# Predicted effects of substitutions in a nanobody against a Lysobacter terminase small subunit

## Target and starting binder

The target was a putative terminase small subunit from Lysobacter, possibly a single domain of the full protein. Terminase small subunits generally help viruses recognize their own DNA for packaging. The binder was a nanobody, a single-domain antibody fragment whose three loops (CDR1, CDR2 and CDR3) usually make most of the contact.

Target sequence: MSSGFYSPEELSAHWRVPAKTLERWRTEGIGPRFCKIAGHVRYRHDDVEQFETASMRSSTTTPAQVSA

Starting binder sequence: EVQLVESGGGTVQPGGSLRLSCEVSGTGFSILRAGWDRQAPGKQRELVATIVGDTMTDYADSVKGRFAISRDKDKNTVYLEMNNLKPEDTAVYYCDVIYRYSGTTRLEDSWGQGTQVTVSS

Predicted structure:
Amino acid sequence: MSSGFYSPEELSAHWRVPAKTLERWRTEGIGPRFCKIAGHVRYRHDDVEQFETASMRSSTTTPAQVSA
Amino acid sequence: EVQLVESGGGTVQPGGSLRLSCEVSGTGFSILRAGWDRQAPGKQRELVATIVGDTMTDYADSVKGRFAISRDKDKNTVYLEMNNLKPEDTAVYYCDVIYRYSGTTRLEDSWGQGTQVTVSS
Repeated sequence: MSSGFYSPEELSAHWRVPAKTLERWRTEGIGPRFCKIAGHVRYRHDDVEQFETASMRSSTTTPAQVSA
Repeated sequence: EVQLVESGGGTVQPGGSLRLSCEVSGTGFSILRAGWDRQAPGKQRELVATIVGDTMTDYADSVKGRFAISRDKDKNTVYLEMNNLKPEDTAVYYCDVIYRYSGTTRLEDSWGQGTQVTVSS
């Protein structure tokens, strides 16, 4: 589990979603939890991963096999 | 590796409708985010619509109220319903996804080759 934070710009790059879209979603109360640190919006990596896992649905025909 | 095939493009008259499809093939993955971009000749590529998860959507201002993005989780297919089409919508439309393989946390991305939409009288 990552313990860092995304800025809005970093999350925007991570999801390829405009930062303006993330702002709208924050205002609408949807998307990952966020906080403010020194007046700047930040997203905890753990909260983003938790949201990602909850948002994904597997629709594959065969589960992936991970090789070491 | 995940591969995308766009279809559903074509030529329509102004006011017409098209439904674009993006079939996402591969094994053992889940899609976090899908999107549609477009690029007209001589213009910059622009994001048209995006969906995160099943329900979190946003659209370019120029297409709000006319376009709708959706997913079919069972078929791993992404759709763009385009209504009330205008000549300004003429472009190559590209599908893209952000996904991850089961048992991993790293996000991957993939892009389609594009499908042409032409709106002319």

Residues were numbered sequentially along each chain, not by an antibody scheme. Structures and changes in binding alike were computed; nothing was measured.

The modelled site combined helical and loop segments of the target. It offered nonpolar surface at Trp15, Trp25, Phe51 and Met56, positive charge at Arg16 and Arg24, and negative charge at Glu52. In the starting model, CDR1 of the binder lay over target Trp15, Arg16 and Met56. CDR2 covered Trp25 and reached Thr21 and Arg24, where the binder's Asp58 formed a salt bridge with Arg24. CDR3 placed Asp96 and Asp109 against Arg16, Ile98 against Trp15 and Arg16, and Arg100 beside Thr53 and Met56.

Each trial was compared with the parent sequence, meaning the best design up to that point. Substitutions were carried forward only when a trial replaced that parent.

## Trial 1: D54N/S110F

This trial changed Asp54 in CDR2 and Ser110 in CDR3. In the parent sequence, Asp54 made slight contact with target Arg57, and Ser110 only grazed target Arg16.

Entry note: the D54N/S110F variant was predicted to bind the target about as tightly as the parent sequence, which was retained. Neither Asn54 nor Phe110 kept a lasting contact with the target. The original contacts were probably too slight for their loss to matter.

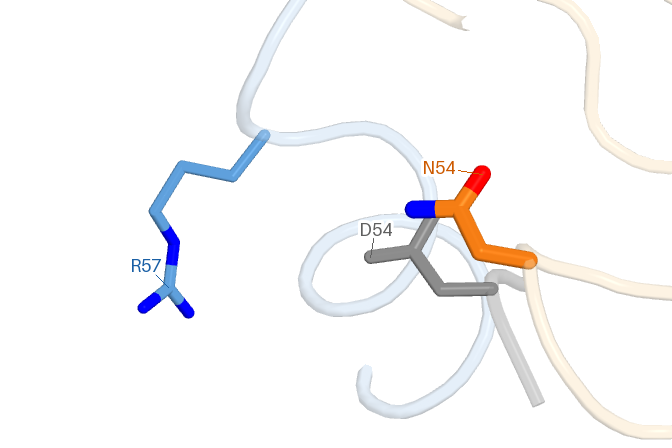
Close-up of D54N near target Arg57, with the old side chain in gray, the new one in orange and the target residue in blue. Here and below, any dashes link polar atoms that lie close in one sampled model; the description keeps to bonds found in a majority of the models.

## Trial 2: T57E/I98W

The binder's Thr57, in CDR2, hydrogen-bonded through its backbone to target Arg24 and Trp25. Ile98, in CDR3, lay against target Trp15 and Arg16. The two became glutamate and tryptophan.

The call for T57E/I98W was that predicted binding was down, and by a wide margin. The parent sequence stayed in place. No trustworthy placement emerged for the variant, so its new contacts could not be read. The much larger Trp98 may have been hard to fit, but the trial did not separate it from the added charge at position 57.

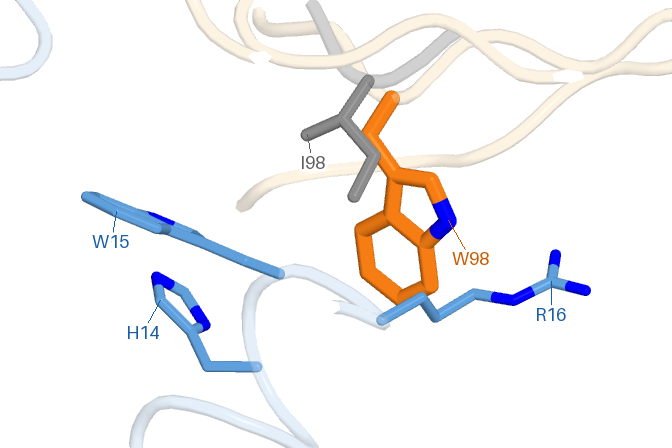
Close-up of I98W beside target His14, Trp15 and Arg16.

## Trial 3: V52I/D109E

Val52 in CDR2 packed against target Trp15 and Trp25. Asp109 in CDR3 contacted target Arg16 and formed a salt bridge with it. Both substitutions were conservative: one lengthened a nonpolar side chain, the other an acidic one.

In the presence of V52I/D109E, predicted binding to the target appeared unaffected, and the parent sequence was kept. Ile52 still touched both tryptophans, and Glu109 retained the salt bridge. Preserved side-chain character probably accounts for the similar result.

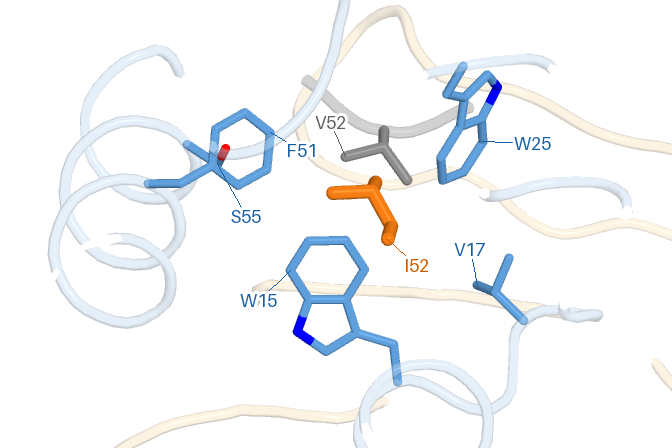
Close-up of V52I with target Trp15, Val17, Trp25, Phe51 and Ser55.

## Trial 4: L32F

Leu32, in CDR1, sat against target Trp15, Glu52 and Met56. This single substitution exchanged its branched aliphatic side chain for a larger aromatic one.

It was L32F that was being evaluated, and the resulting binder was predicted to be a tighter binder of the target than the parent sequence. L32F was therefore carried forward. Phe32 kept the earlier contacts and added target Phe51 and Ser55, while the binder's Val52 shifted its contact from Trp15 to Phe51. The larger nonpolar surface of phenylalanine likely suited this largely nonpolar patch.

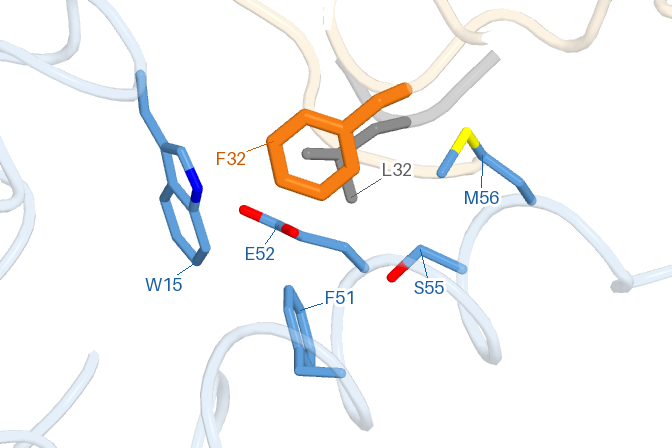
Close-up of L32F among target Trp15, Phe51, Glu52, Ser55 and Met56.

## Trial 5: D54L/I98F

In the new parent sequence, Asp54 hydrogen-bonded to target Ser58, and Ile98 still packed against target Trp15 and Arg16. The trial introduced leucine at the first position and phenylalanine at the second.

Entry note: the D54L/I98F variant was predicted to bind the target less tightly than the parent sequence, which remained unchanged. Leu54 rested on target Ser59 instead, and Phe98 kept both of its predecessor's contacts. Elsewhere, the binder's Leu107 lost target His14. A bulkier residue at 98 may have disturbed its surroundings, although the loss of the Asp54 hydrogen bond could equally have contributed.

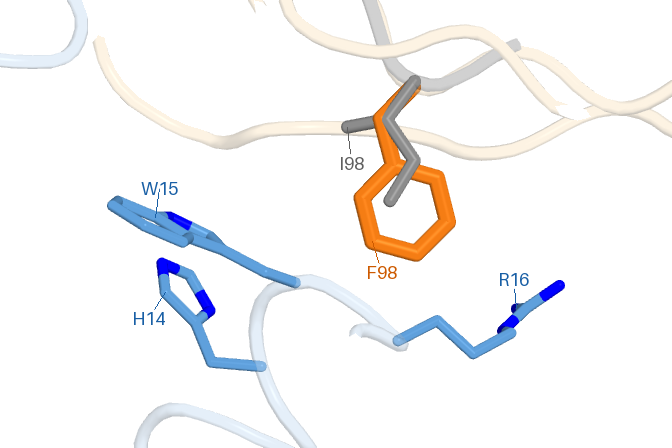
Close-up of I98F near target His14, Trp15 and Arg16.

## Trial 6: R33T/D109R

The side chain of Arg33 in CDR1 hydrogen-bonded to the backbone of target Trp15 and Arg16, despite lying close to the like charge of Arg16. Asp109 formed its salt bridge with the same target arginine. Threonine replaced the former and arginine the latter.

The call for R33T/D109R was a large drop in predicted binding, so neither substitution was carried forward. Thr33 retained only slight contact with target Trp15, Arg109 placed a like charge near Arg16, and the binder's Trp111 lost its contact there. Lost hydrogen bonds and charge repulsion are both plausible causes, and the trial could not apportion them.

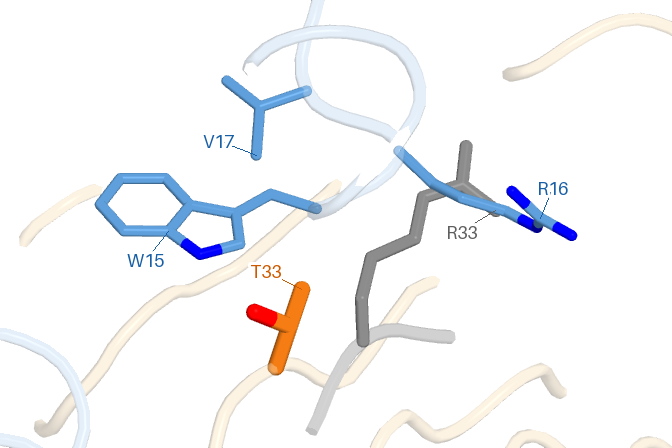
Close-up of R33T with target Trp15, Arg16 and Val17.

## Trial 7: S30N/F32S

Both substitutions lay in CDR1. Ser30 touched target Met56, while Phe32 spanned target Trp15, Phe51, Glu52, Ser55 and Met56. They became asparagine and serine.

In the presence of S30N/F32S, predicted binding to the target appeared greatly diminished, and the parent sequence stood. The model gave no dependable pose from which to list contacts. Replacing the large aromatic ring with a small polar side chain probably removed much of the nonpolar contact, though S30N was not tested separately.

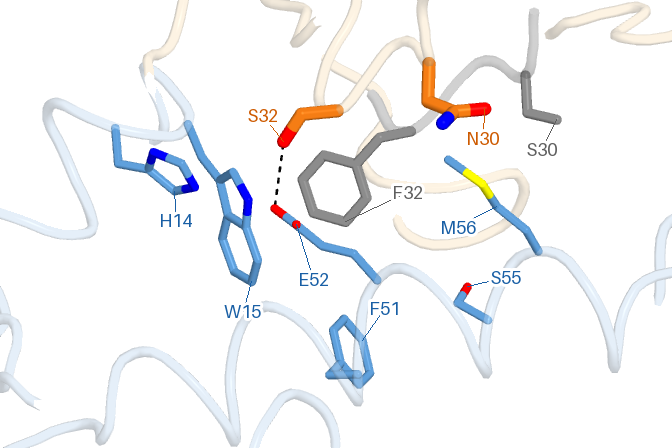
Close-up of S30N/F32S with target His14, Trp15, Phe51, Glu52, Ser55 and Met56.

## Trial 8: M56Q

The binder's Met56, in CDR2, packed against target Trp25, Ile30, Gly31 and Phe51. Glutamine is similar in length but polar.

It was M56Q that was being evaluated, and the resulting binder was predicted to be about as tight a binder of the target as the parent sequence. The substitution was not adopted. Gln56 kept Trp25 and Ile30 but gave up Gly31 and Phe51. Its similar length may have preserved enough contact to offset the added polarity.

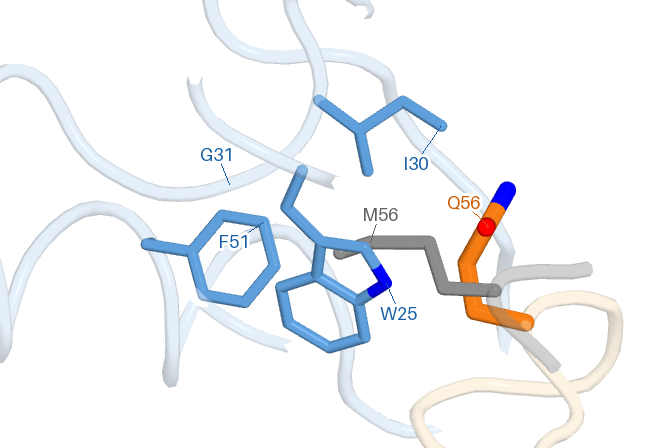
Close-up of M56Q with target Trp25, Ile30, Gly31 and Phe51.

## Trial 9: F32Y/T57V

Phe32 again began with its broad contact across target Trp15, Phe51, Glu52, Ser55 and Met56. Thr57 made only light contact with target Trp25 in this parent sequence. Tyrosine and valine replaced them.

Entry note: the F32Y/T57V variant was predicted to bind the target far less tightly than the parent sequence, which was retained. No reliable pose was available. Tyrosine adds a polar hydroxyl to the phenylalanine ring, which may have been unwelcome in this patch, but a contribution from T57V could not be excluded.

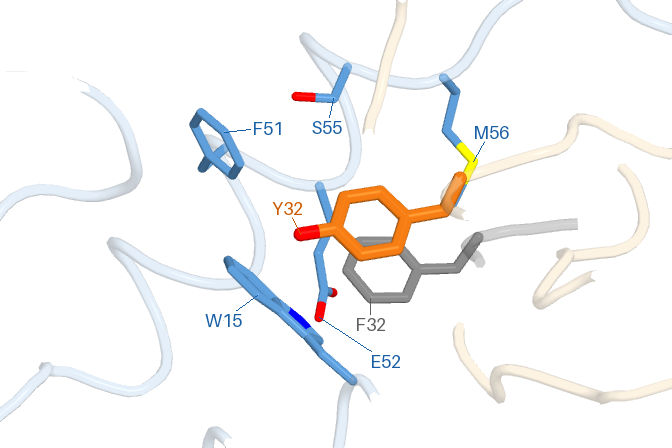
Close-up of F32Y with target Trp15, Phe51, Glu52, Ser55 and Met56.

## Trial 10: R100H

Arg100, in CDR3, hydrogen-bonded to target Thr53 and packed against target Met56. Histidine, which is shorter, was tested there alone.

The call for R100H was that predicted binding was down, and the parent sequence was unchanged. His100 still packed against Met56 but no longer hydrogen-bonded to Thr53. As the only substitution, R100H accounts for the predicted loss, and the missing hydrogen bond is its likeliest explanation.

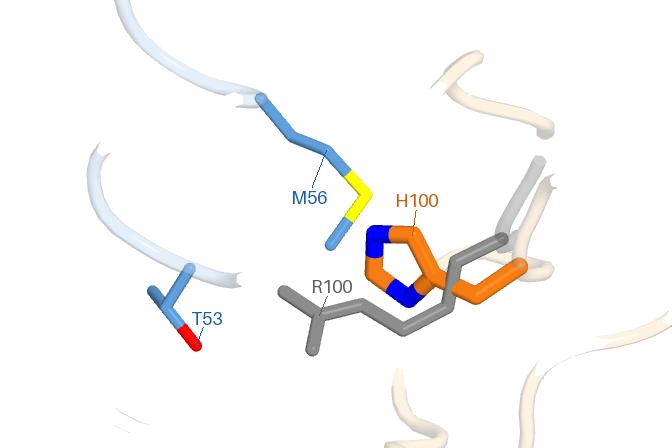
Close-up of R100H with target Thr53 and Met56.

## Trial 11: D54E/D109L

Asp54 hydrogen-bonded to target Ser58, and Asp109 packed against target Arg16 while forming a salt bridge with it. The trial lengthened the first acidic side chain and replaced the second with a nonpolar one.

In the presence of D54E/D109L, predicted binding to the target appeared enhanced, and both substitutions were carried forward. Glu54 made only marginal contact with Ser58. Leu109 still packed against Arg16, and the binder's framework residue Asp37 now formed a salt bridge with that arginine. This new charge pairing may have compensated for the one lost at 109, but the gain belonged to the pair of substitutions.

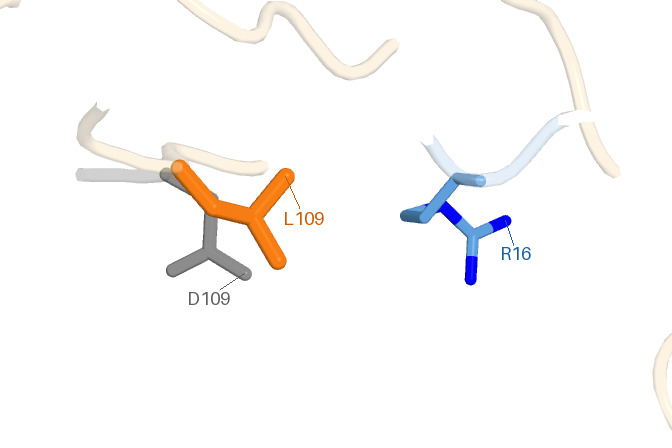
Close-up of D109L beside target Arg16.

## Trial 12: E54L/T55S

These neighboring substitutions were in CDR2. Glu54 only brushed target Ser58, and Thr55 had no lasting target contact. They became leucine and serine.

It was E54L/T55S that was being evaluated, and the resulting binder was predicted to be a tighter binder of the target than the parent sequence. Both substitutions were carried forward. Leu54 lightly touched target Ser58 and Ser59, while Ser55 remained without steady contact. Such small changes do not explain the predicted gain.

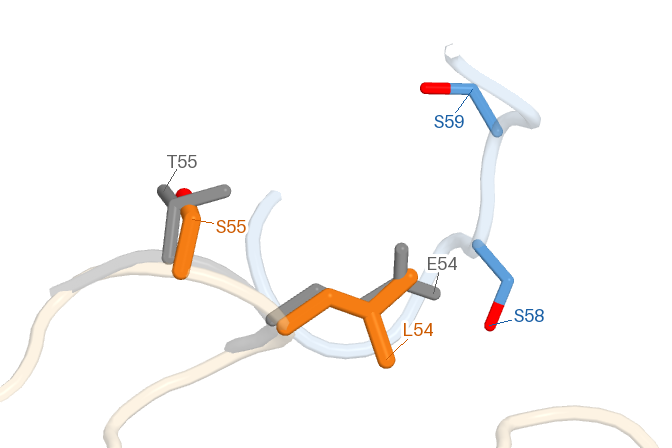
Close-up of E54L/T55S near target Ser58 and Ser59, with the old binder laid onto the new pose.

## Trial 13: R100Y/T105N

Arg100 hydrogen-bonded to target Thr53 and packed against both Thr53 and Met56. Thr105, also in CDR3, just reached target Glu49. The replacements were tyrosine and asparagine.

Entry note: the R100Y/T105N variant was predicted to bind the target far less tightly than the parent sequence, which was kept. The model offered no pose secure enough to interpret. Loss of arginine's positive charge and hydrogen-bonding capacity may have contributed, though T105N was changed at the same time.

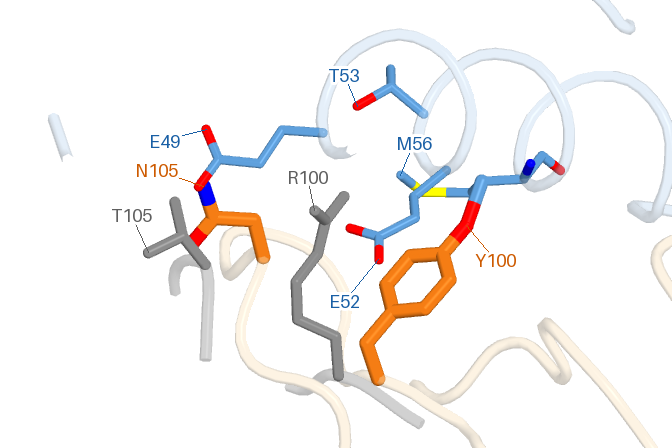
Close-up of R100Y/T105N with target Glu49, Glu52, Thr53 and Met56.

## Trial 14: F32N/D58N

Phe32 packed across target Trp15, Phe51, Glu52, Ser55 and Met56. Asp58, in CDR2, hydrogen-bonded to target Thr21 and formed a salt bridge with target Arg24. Asparagine was introduced at both positions.

The call for F32N/D58N was that predicted binding was sharply down, leaving the parent sequence in place. Again, no credible pose was obtained. The double substitution removed both an aromatic side chain and a negative charge facing Arg24; either loss could have been damaging.

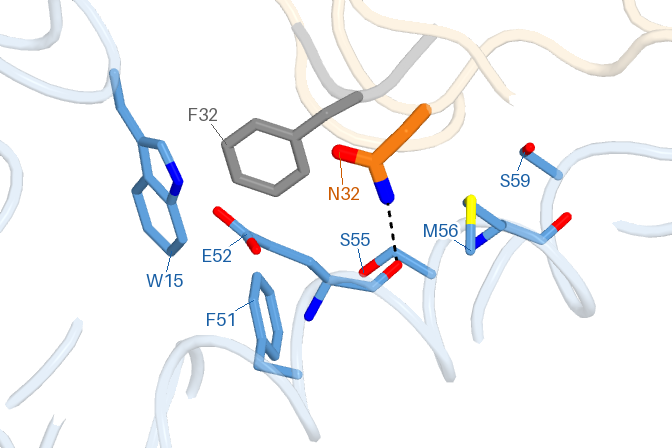
Close-up of F32N with target Trp15, Phe51, Glu52, Ser55, Met56 and Ser59.

## Trial 15: I98Y/L109S

Ile98 packed against target Trp15 and Arg16, and Leu109 also lay against Arg16. Tyrosine and serine took their places in CDR3.

In the presence of I98Y/L109S, predicted binding to the target appeared severely diminished, and neither substitution was adopted. Tyr98 kept both contacts, but Ser109 had no steady contact, and the binder's Leu107 lost target His14. Serine's small side chain probably left Arg16 less well covered, although the effect of I98Y remained unresolved.

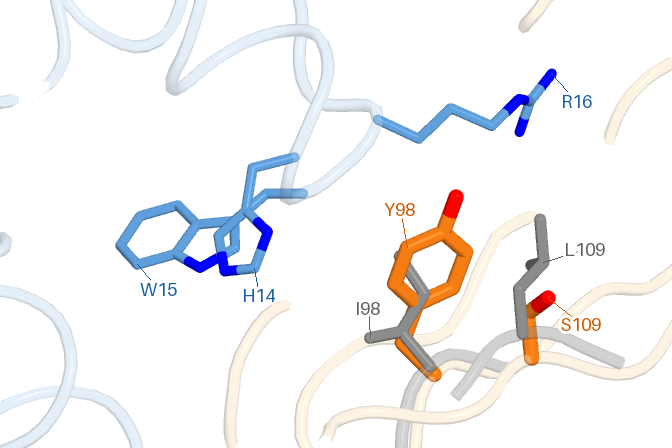
Close-up of I98Y/L109S with target His14, Trp15 and Arg16.

## Trial 16: S55T

Ser55 of the binder, in CDR2, had no lasting contact with the target. This trial restored threonine there while leaving Leu54 in place.

It was S55T that was being evaluated, and the resulting binder was predicted to be about as tight a binder of the target as the parent sequence, which was retained. Thr55 also lacked steady contact. Because serine and threonine performed alike beside Leu54, the gain predicted for E54L/T55S most likely came from E54L.

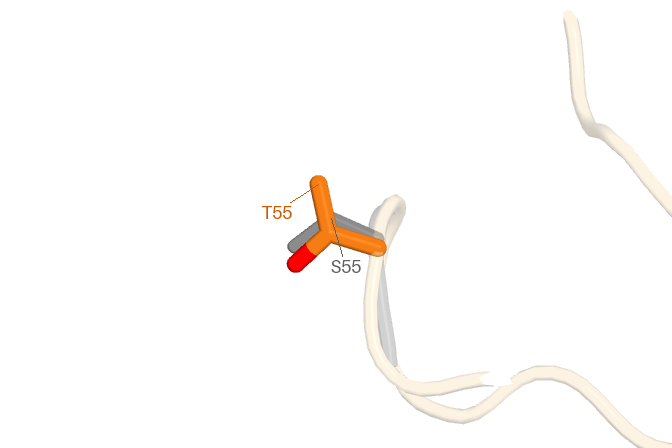
Close-up of S55T, with no target residue close enough to be drawn.

## Trial 17: R33Q/L109G

The side chain of Arg33 hydrogen-bonded to the backbone of target Trp15 and Arg16, and Leu109 packed against Arg16. Glutamine and glycine replaced them.

Entry note: the R33Q/L109G variant was predicted to bind the target far less tightly than the parent sequence, which remained in place. Gln33 made only faint contact with target Trp15, Arg16 and Val17, and Gly109 scarcely reached Arg16. The binder's Asp37 lost its salt bridge with Arg16, and Ile98 lost Trp15. Smaller side chains at both positions probably weakened the grip around Arg16, in unknown proportion.

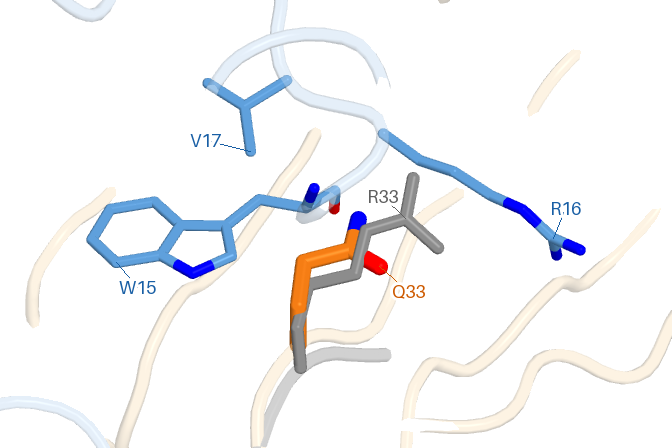
Close-up of R33Q with target Trp15, Arg16 and Val17.

## Trial 18: F32V/R100K

Phe32 covered target Trp15, Phe51, Glu52, Ser55 and Met56, while Arg100 hydrogen-bonded to target Thr53 and packed against Thr53 and Met56. The trial introduced a smaller nonpolar residue and a different positively charged one.

The call for F32V/R100K was that predicted binding was far down, and the parent sequence was kept. Val32 touched only Glu52. Lys100 gained a salt bridge with Glu52 and still met Met56, but lost Thr53. The binder's Val52 and Met56 gained target Trp15 and Gly31 respectively, while Trp111 lost Arg16. The new salt bridge evidently did not offset the combined losses in the model; valine's smaller size may be one reason.

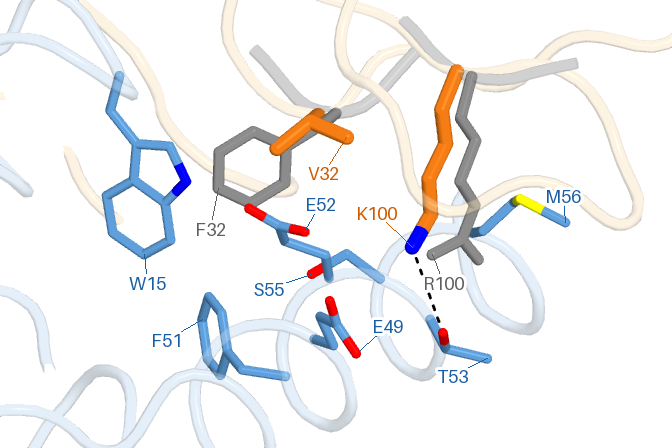
Close-up of F32V/R100K with target Trp15, Glu49, Phe51, Glu52, Thr53, Ser55 and Met56.

## Trial 19: I31L/I98V

Ile31, in CDR1, made slight contact with target Met56, and Ile98 packed against target Trp15 and Arg16. Both substitutions remained nonpolar.

In the presence of I31L/I98V, predicted binding to the target appeared strongly diminished, so the parent sequence stood. Leu31 behaved much like isoleucine, but Val98 reached only Arg16. The binder's Arg33 lost its hydrogen bond to the backbone of Trp15, and Trp111 lost Arg16, while Asp58 gained packing against target Arg24. Valine's shorter side chain may explain the lost Trp15 contact at 98, but not necessarily the whole decline.

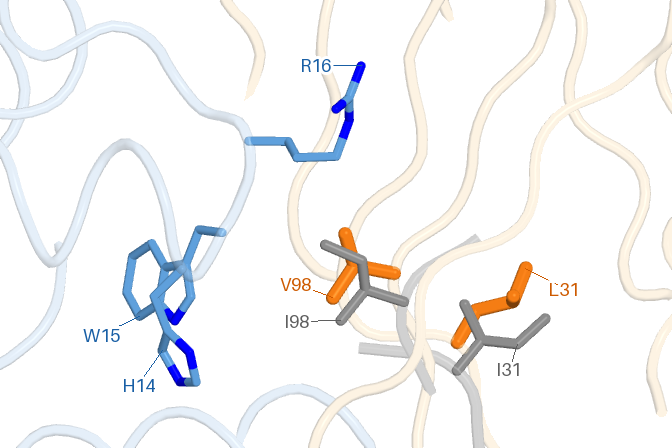
Close-up of I31L/I98V with target His14, Trp15 and Arg16.

## Final design

The overall best design was the parent sequence established by E54L/T55S. Relative to the starting binder, it carried L32F, D54L, T55S and D109L. It was predicted to bind far more tightly than the start, with moderate confidence in its modelled interface.

Final binder sequence: EVQLVESGGGTVQPGGSLRLSCEVSGTGFSIFRAGWDRQAPGKQRELVATIVGLSMTDYADSVKGRFAISRDKDKNTVYLEMNNLKPEDTAVYYCDVIYRYSGTTRLELSWGQGTQVTVSS

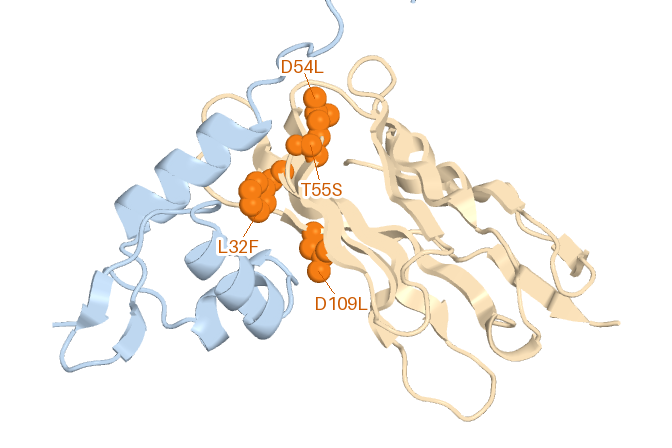
The whole final complex, with the target in pale blue, the binder in pale orange and the side chains that differ from the start as orange spheres.

## What this target wants from a binder

The predictions favor a large, nonpolar aromatic residue at position 32, facing target Trp15, Phe51 and Met56. Phenylalanine improved on leucine in isolation. Serine, asparagine, tyrosine and valine all accompanied large predicted losses, but always alongside another substitution.

Around target Arg16, the predictions favor keeping Arg33, whose side chain reaches the target backbone, together with acidic residues at 37 and 96. Position 109 tolerated aspartate or glutamate, and leucine appeared in an improved pair. Arginine, serine and glycine there accompanied large losses, again with partners. Isoleucine remained the favored choice at 98: larger aromatic residues and smaller valine all appeared in weaker variants, though never alone.

Arginine is favored at position 100, where histidine alone was predicted to weaken binding and neither tyrosine nor lysine rescued it in paired trials. Asp58 is worth retaining for its modelled salt bridge with target Arg24, although its only test was confounded by F32N.

CDR2 offers more freedom. Glutamine matched methionine at 56, serine matched threonine at 55, and leucine was favored at 54 in the later background, for reasons the contacts do not show. Position 57 calls for caution, since both of its substitutions occurred in much weaker pairs. Overall, the predictions favor broad nonpolar contact beside well-placed charges, and advise against small or polar replacements at 32 and added positive charge near Arg16.